# Mutating a nanobody against the silencing protein rss1

The target is heterochromatin silencing protein rss1, from Schizosaccharomyces: MEETVNKILRAQETRAQLYKELEDALNANQEKKIGLEQMGIIVQLVTEGLNEVSSDIRNYQASLTKELKLLVDSLQEKERSKLQATVKLEQLKVVSTNSPVENTQISELEARLSSLSKEINDILQNMKDEI

The starting binder is a 123-residue nanobody: DVQLVESGGGLVQPGGSLRLSCAASGFFVRYRVLSWFRQAPGKEREFIGAIDRNGSSTYYADSEKGRFTISRDNSKNTLYLQMNSLRPEDTAVYYCAAGLLDDYRDEEDYDYWGQGTLVTVSS

This is the structural model for those sequences.
């Protein structure tokens, strides 16, 4: 039980590193170090890595207690929302013309991502508390 | 905490071979361009070669074509440089680098650098 939860926590560390790669790719594009084609390749590869992590966590979930299974379900729902919001935010930033409407959309997505990250951290802490 | 650490440098006779390793932590090598540079005493640092983000393409400086082979092992988060037919002029500090860039020769665009490992080729 504790070992399975530790596998999930290590998988979450991999997720965090993959999101950092997405952020780094956007910054490299904004700094003109890579073009849109290369940025698109990186986003695709990192998204595939995130899907693999999600699948690994579902496999680990199978051996958990009911309480821990419910926490993993919540985690995966919040992580799905986080990925969707992250991709949308990066698309907006790549094509932004700095209009007030675009800037408001970006700010709203950033606020949503901050809230999702806090919720995810709370779920992870609740999982640690169950073991 | 991002880190690149070279190893495998040392003293080797002319005509010999040496394999350098570069271990990464704090990021995944899979998603980056990885390269080797070297700096001989009194000279500017020079590009040796690079390997693309998923290891499907390699690119070498013309002067090193055929003697040096760059490879990566994404599962070990590690870059390698195999050097054969070494000559005294290959004596240098060898650096690995990693970055998100299109122009592999552009030193300014690499995000991370190792501390270097000394290779001495001595008769």
């Amino acid at each position: 039980m504790e070992e399975t939860v530790n596998k999930i926590l290590r998988a979450q560390e991999t997720r965090a590193q993959l999101y950092k790669e997405l952020e780094d790719a956007l910054n490299a594009n904004q700094e003109k170090k890579i073009g849109l084609e290369q940025m698109g390749i990186i986003v695709q590869l990192v998204t595939e890595g995130l899907n693999e992590v999600s699948s690994d966590i579902r496999n680990y979930q199978a051996s958990l207690t009911k309480e821990l299974k419910l926490l993993v379900d919540s985690l995966q729902e919040k992580e799905r929302s986080k990925l969707q919001a992250t991709v949308k935010l990066e698309q907006l930033k790549v094509v932004s013309t700095n209009s007030p409407v675009e800037n408001t959309q970006i700010s709203e997505l950033e606020a949503r991502l901050s809230s999702l990250s806090k919720e995810i951290n709370d779920i992870l802490q609740n999982m640690k508390d169950e073991i | 905490d991002v880190q690149l650490v070279e190893s495998g440098g040392g003293l080797v006779q002319p005509g010999g071979s040496l394999r350098l390793s570069c271990a990464a932590s704090g990021f995944f090598v899979r998603y980056r361009v990885l390269s080797w540079f070297r700096q001989a005493p009194g000279k500017e640092r020079e590009f040796i070669g690079a390997i693309d983000r998923n290891g499907s393409s390699t690119y070498y400086a013309d002067s090193e074509k055929g003697r040096f082979t760059i490879s990566r092992d994404n599962s070990k988060n590690t870059l390698y440089l195999q050097m054969n037919s070494l000559r005294p002029e290959d004596t240098a500090v060898y650096y690995c680098a990693a970055g998100l860039l299109d122009d592999y020769r552009d030193e300014e665009d690499y995000d991370y650098w190792g501390q270097g490992t000394l290779v001495t080729v001595s008769s």

The site spans two helical stretches of the target and the loop between them. The first helix offers L18 and the acidic pair E21 and D24, the loop carries K33, and the second helix presents Q38 beside the hydrophobic I41, I42, L45 and V46. The nanobody approaches with its three binding loops, CDR1, CDR2 and CDR3. Numbering is sequential along each chain and follows no antibody scheme.

All structures and effects here come from computation, with no experimental measurement. Each mutant alters the nanobody and is compared with the baseline, the best design so far.

## R32I and L101I

How is predicted binding affected by R32I with L101I?

Result: Negatively, by a wide margin. In the baseline, R32 in CDR1 forms salt bridges with target E21 and D24, while L101 in CDR3 only grazes target K33 and I34. The mutant has no reliable pose. Isoleucine cannot pair with acids, which is a likely cause, though neither mutation is tested alone.

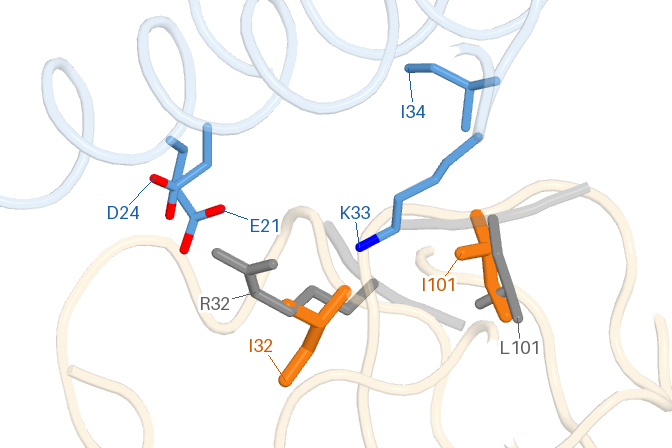
R32I and L101I overlaid on the baseline pose, with old side chains in gray, new ones in orange, and target E21, D24, K33 and I34 in blue. Only one of the repeated predictions is pictured each time, with dashes for its possible hydrogen bonds; the description keeps to bonds found in a majority of the models.

## L100V

Is modelled binding worse or better with L100V?

Result: Much worse. L100 in CDR3 rests against target D24 and A28. Valine is also hydrophobic, but it is shorter and may not reach the helix. That remains an inference, since the mutant cannot be placed with confidence.

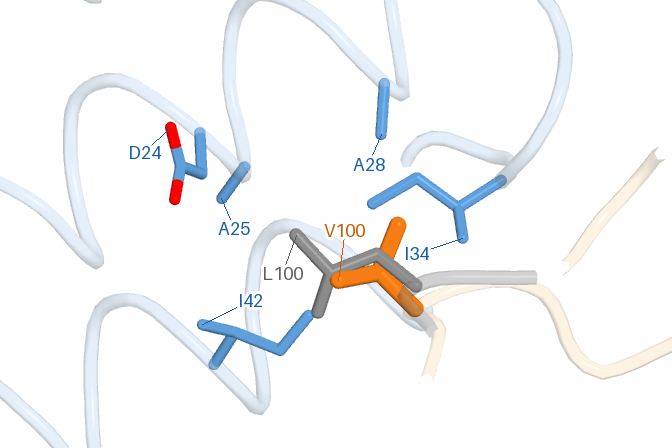
L100V overlaid on the baseline pose, near target D24, A25 and A28.

## Y31I

Does Y31I help or harm predicted binding?

Result: It harms it severely. Y31 in CDR1 spans both target helices, touching L18, E21, L45 and V46. Isoleucine probably cannot cover the same surface as a broad ring, and no dependable complex emerges.

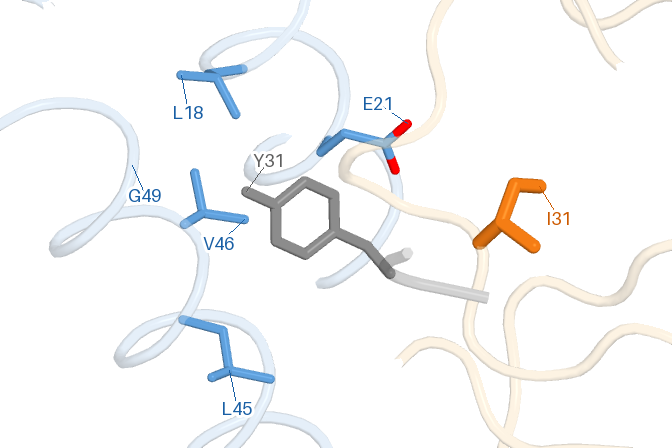
Y31I overlaid on the baseline pose, among target L18, E21, L45 and V46.

## R53E and Y112R

Is the target expected to be bound less tightly after R53E and Y112R?

Result: Yes, less tightly. R53 in CDR2 hydrogen-bonds to target Q38 and lies against I42, while Y112 in CDR3 just brushes target D24. Glutamate may be a poor neighbor for the hydrophobic helix, but the pose is uncertain and either mutation could be responsible.

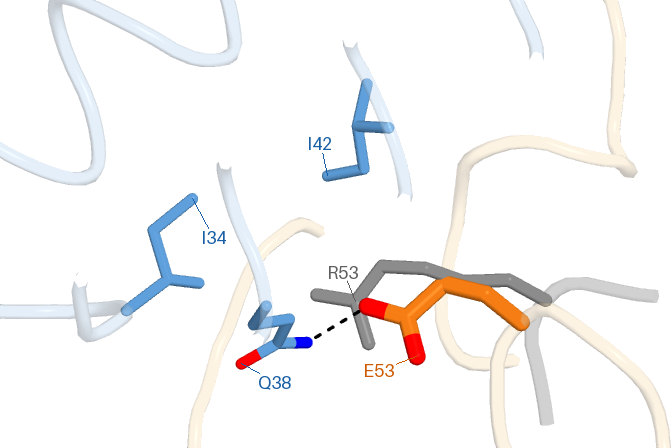
R53E beside target I34, Q38 and I42.

## F28T

What is the computed verdict on F28T: a help, a hindrance, or neither?

Result: A major hindrance. F28 in CDR1 lays its ring against target T14, Q17 and L18, and its backbone hydrogen-bonds to target E21. The small, polar threonine presumably gives up much of that packing, and the mutant finds no convincing placement.

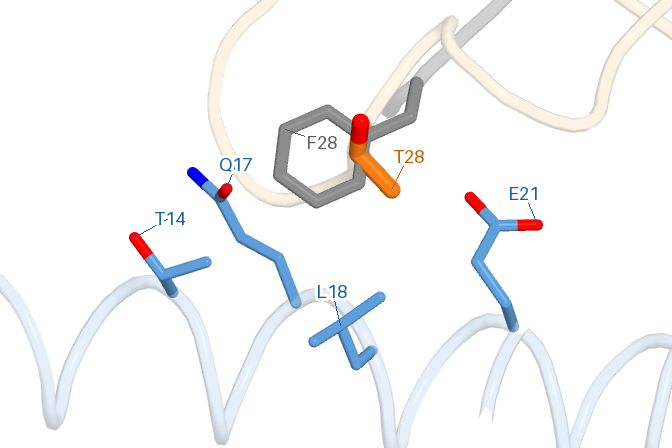
F28T beside target T14, Q17, L18 and E21.

## G26Y and R53H

How do G26Y and R53H affect modelled binding?

Result: Very negatively. G26 in CDR1 has no consistent target contact, whereas binder R53 engages target Q38 and I42. Tyrosine might crowd CDR1, or histidine might lack arginine's reach. With two mutations and no trustworthy pose, the cause stays open.

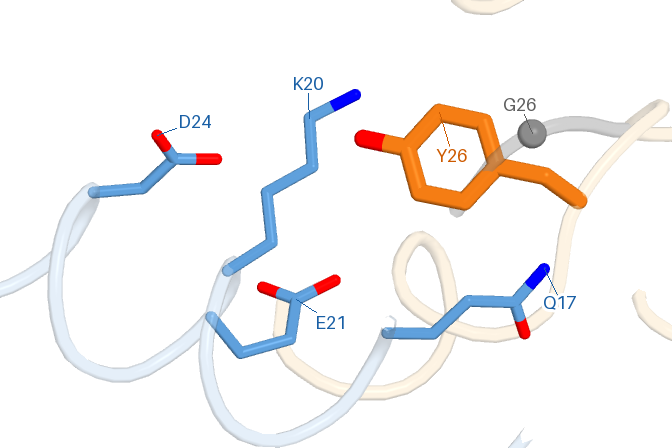
G26Y overlaid on the baseline pose, near target Q17, K20, E21 and D24.

## Y31F and D102Y

Is predicted binding worse or better with Y31F and D102Y?

Result: Far worse. Y31F keeps the ring that lies between the target helices but removes its hydroxyl. D102 in CDR3 touches target I34 and hydrogen-bonds to the backbone of target K33 and G35, a close fit that a bulky tyrosine could disturb. The mutant's pose is unresolved, and the two effects cannot be separated.

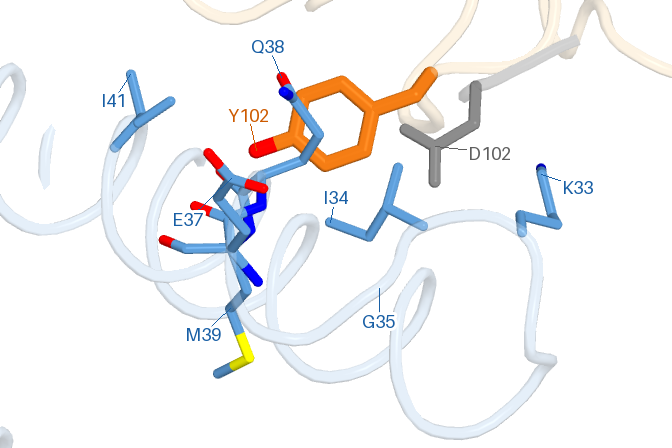
D102Y overlaid on the baseline pose, near target K33, I34, G35 and Q38.

## L100T and L101E

Do L100T and L101E help or harm computed binding?

Result: They harm it greatly. Binder L100 contacts target D24 and A28, and its neighbor L101 skims the target loop. No clear pose survives their replacement. Threonine is short and branched like valine, so reach may again be the problem, although the added negative charge could also contribute.

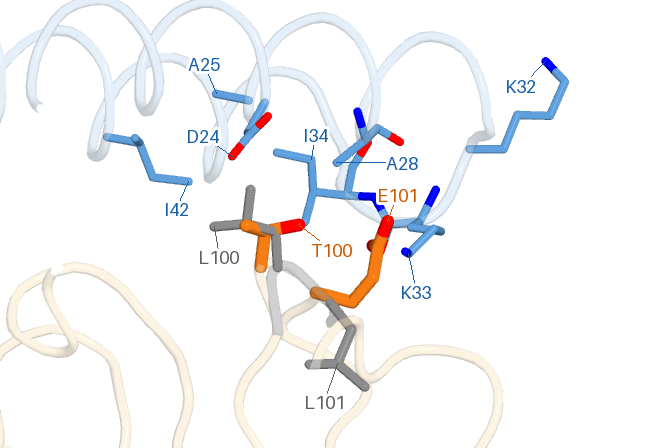
L100T and L101E overlaid on the baseline pose, near target D24, A28, K33 and I34.

## D109Y

Is a looser hold on the target predicted after D109Y?

Result: Yes, a looser one. D109 in CDR3 sits against target K33 and hydrogen-bonds to it through the binder's backbone. Tyrosine removes a negative charge beside that lysine, a plausible cost, though the new contacts cannot be read reliably.

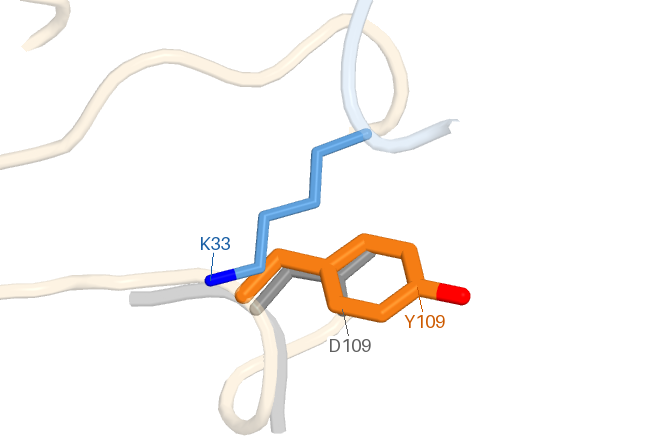
D109Y beside target K33.

## F28L and Y31T

Are F28L and Y31T a help, a hindrance, or neither for modelled binding?

Result: A large hindrance. The mutant loses the ring against target T14, Q17 and L18 as well as the one reaching L45 and V46, and it has no well-defined pose. This agrees with the single mutants, which suggest that both positions need broad side chains.

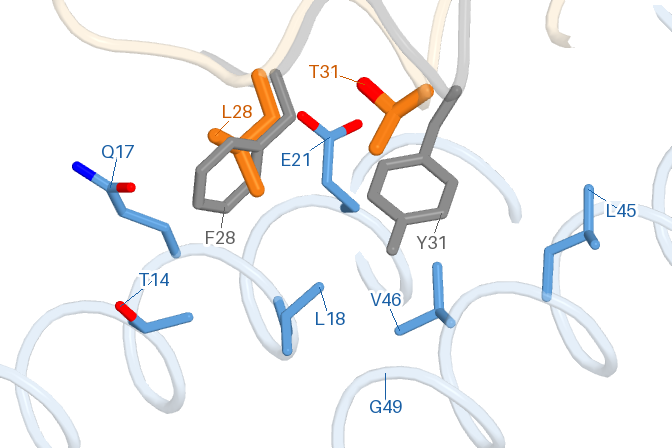
F28L and Y31T overlaid on the baseline pose, near target Q17, L18, E21, L45 and V46.

## R53Y

How is predicted binding affected by R53Y?

Result: Positively, and strongly so. Arginine hydrogen-bonds to target Q38 and touches I42; tyrosine gives up that bond but lies against both I41 and I42. An uncharged ring probably suits these isoleucines better.

Elsewhere, binder N54 gains contact with target I41, binder R32 packs against target D24, and the backbone of binder G26 bonds to target Q17. Hydrogen bonds from binder D102 to target G35 and from binder D109 to target K33 disappear. This mutant becomes the baseline.

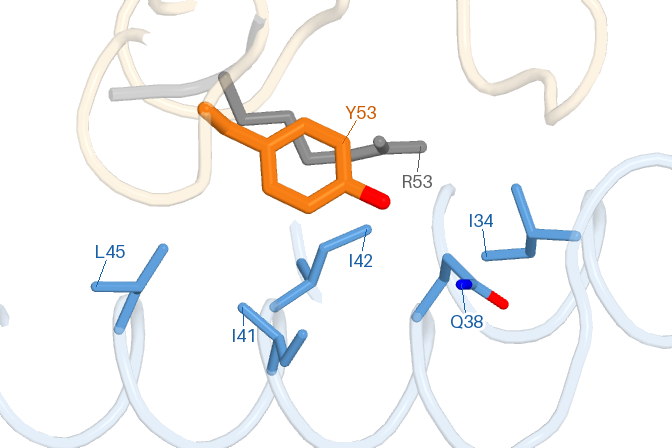
R53Y beside target Q38, I41, I42 and L45.

## D102H

Is computed binding worse or better with D102H?

Result: Much worse. Histidine keeps aspartate's backbone bond to target K33 and adds packing and further hydrogen bonding there, while binder Y53 gains contact with target Q38. However, binder D111 loses its salt bridge to K33, and binder R32 and N54 lose packing against target D24 and I41. The local gains apparently cannot make up for these losses, so the baseline keeps D102.

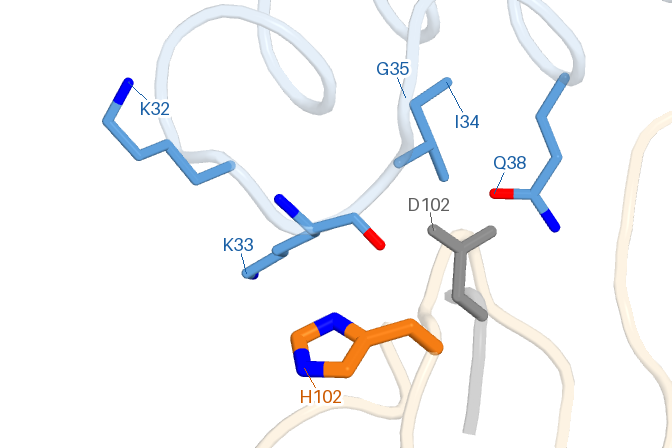
D102H beside target K33, I34, G35 and Q38.

## F28Y and L100Y

Do F28Y and L100Y help or harm predicted binding?

Result: They help a great deal. Binder Y28 keeps phenylalanine's contacts with target Q17, L18 and E21, but drops T14. Binder Y100 keeps target D24, trades A28 for A25 and I42, and hydrogen-bonds to E21. Binder Y53 also gains a hydrogen bond to target Q38, while binder R32 loses its packing against D24.

The contacts suggest that Y100 usefully links the two helices, but no mutant isolates its contribution. Both mutations join R53Y in the baseline.

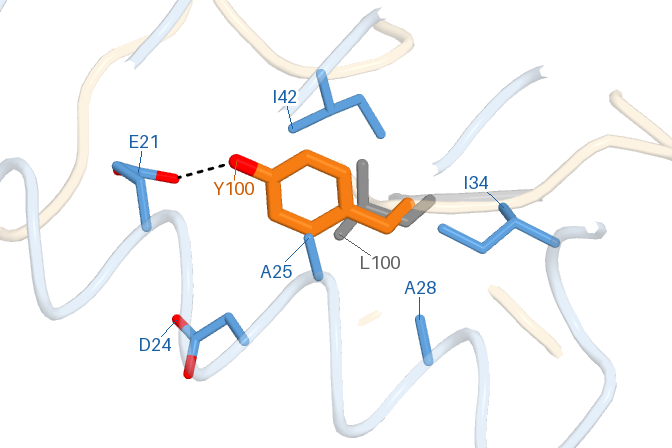
L100Y among target E21, D24, A25, A28 and I42.

## R30Q

Is the target expected to be held less tightly after R30Q?

Result: Yes, less tightly. R30 in CDR1 makes only glancing contact with target L45, and glutamine makes no lasting contact. So small a difference does not explain the drop. The baseline stands.

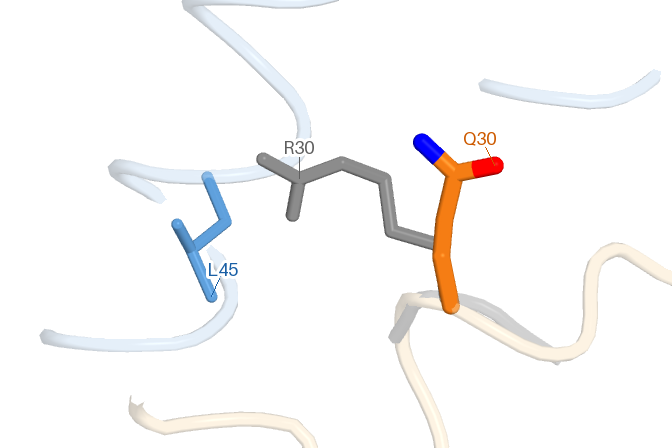
R30Q near target L45.

## R30G

What is the verdict on R30G for modelled binding: a help, a hindrance, or neither?

Result: A serious hindrance. Beyond losing arginine's light touch on target L45, the mutant loses the hydrogen bonds from binder G26 and Y53 to target Q17 and Q38, and the contact of binder N54 with target I41. Binder Y31 gains a bond to the backbone of target L45. Arginine may help position the loops, a role glutamine would fill poorly and flexible glycine worse still. R30 stays.

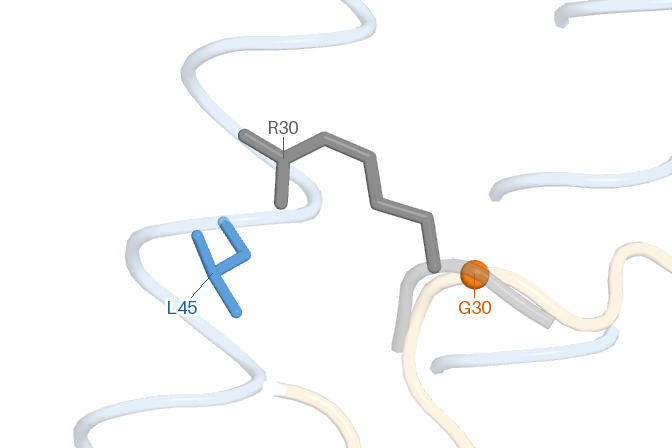
R30G near target L45.

## The final design

The best design carries F28Y, R53Y and L100Y. It has a confidently modelled interface and is predicted to bind far better than the starting nanobody.

Its sequence is: DVQLVESGGGLVQPGGSLRLSCAASGFYVRYRVLSWFRQAPGKEREFIGAIDYNGSSTYYADSEKGRFTISRDNSKNTLYLQMNSLRPEDTAVYYCAAGYLDDYRDEEDYDYWGQGTLVTVSS

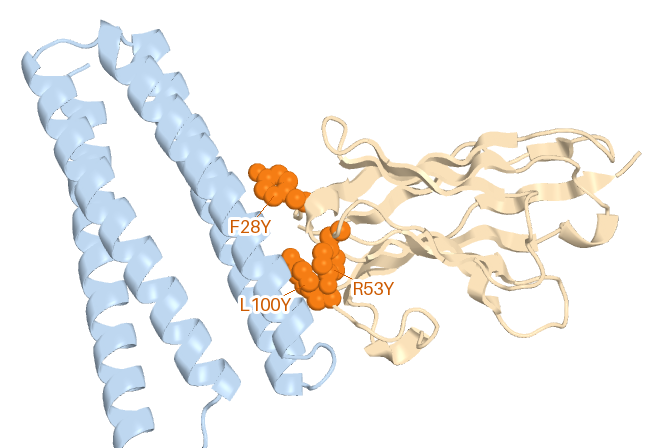
The final complex, with the target in pale blue, the binder in pale orange, and the F28Y, R53Y and L100Y side chains as orange spheres.

## What this target wants from a binder

The predictions favor aromatic side chains across the two helices. Binder Y28 covers target Q17 and L18, and binder Y31 reaches from L18 to L45 and V46. Binder Y53 lies on target I41, I42 and L45, while binder Y100 spans D24, A25 and I42. Tyrosine seems apt at 53 and 100 because it combines packing with hydrogen bonds, to target Q38 and E21 respectively.

They also favor complementary charges: binder R32 against target E21 and D24, even with target K20 nearby, and binder D102, D109 and D111 around target K33, with D111 supplying the salt bridge.

The predictions argue against smaller side chains at binder positions 28, 31 and 100, and against replacing the acids at 102 and 109 with rings. They also favor keeping binder R30, despite how little of the target it touches.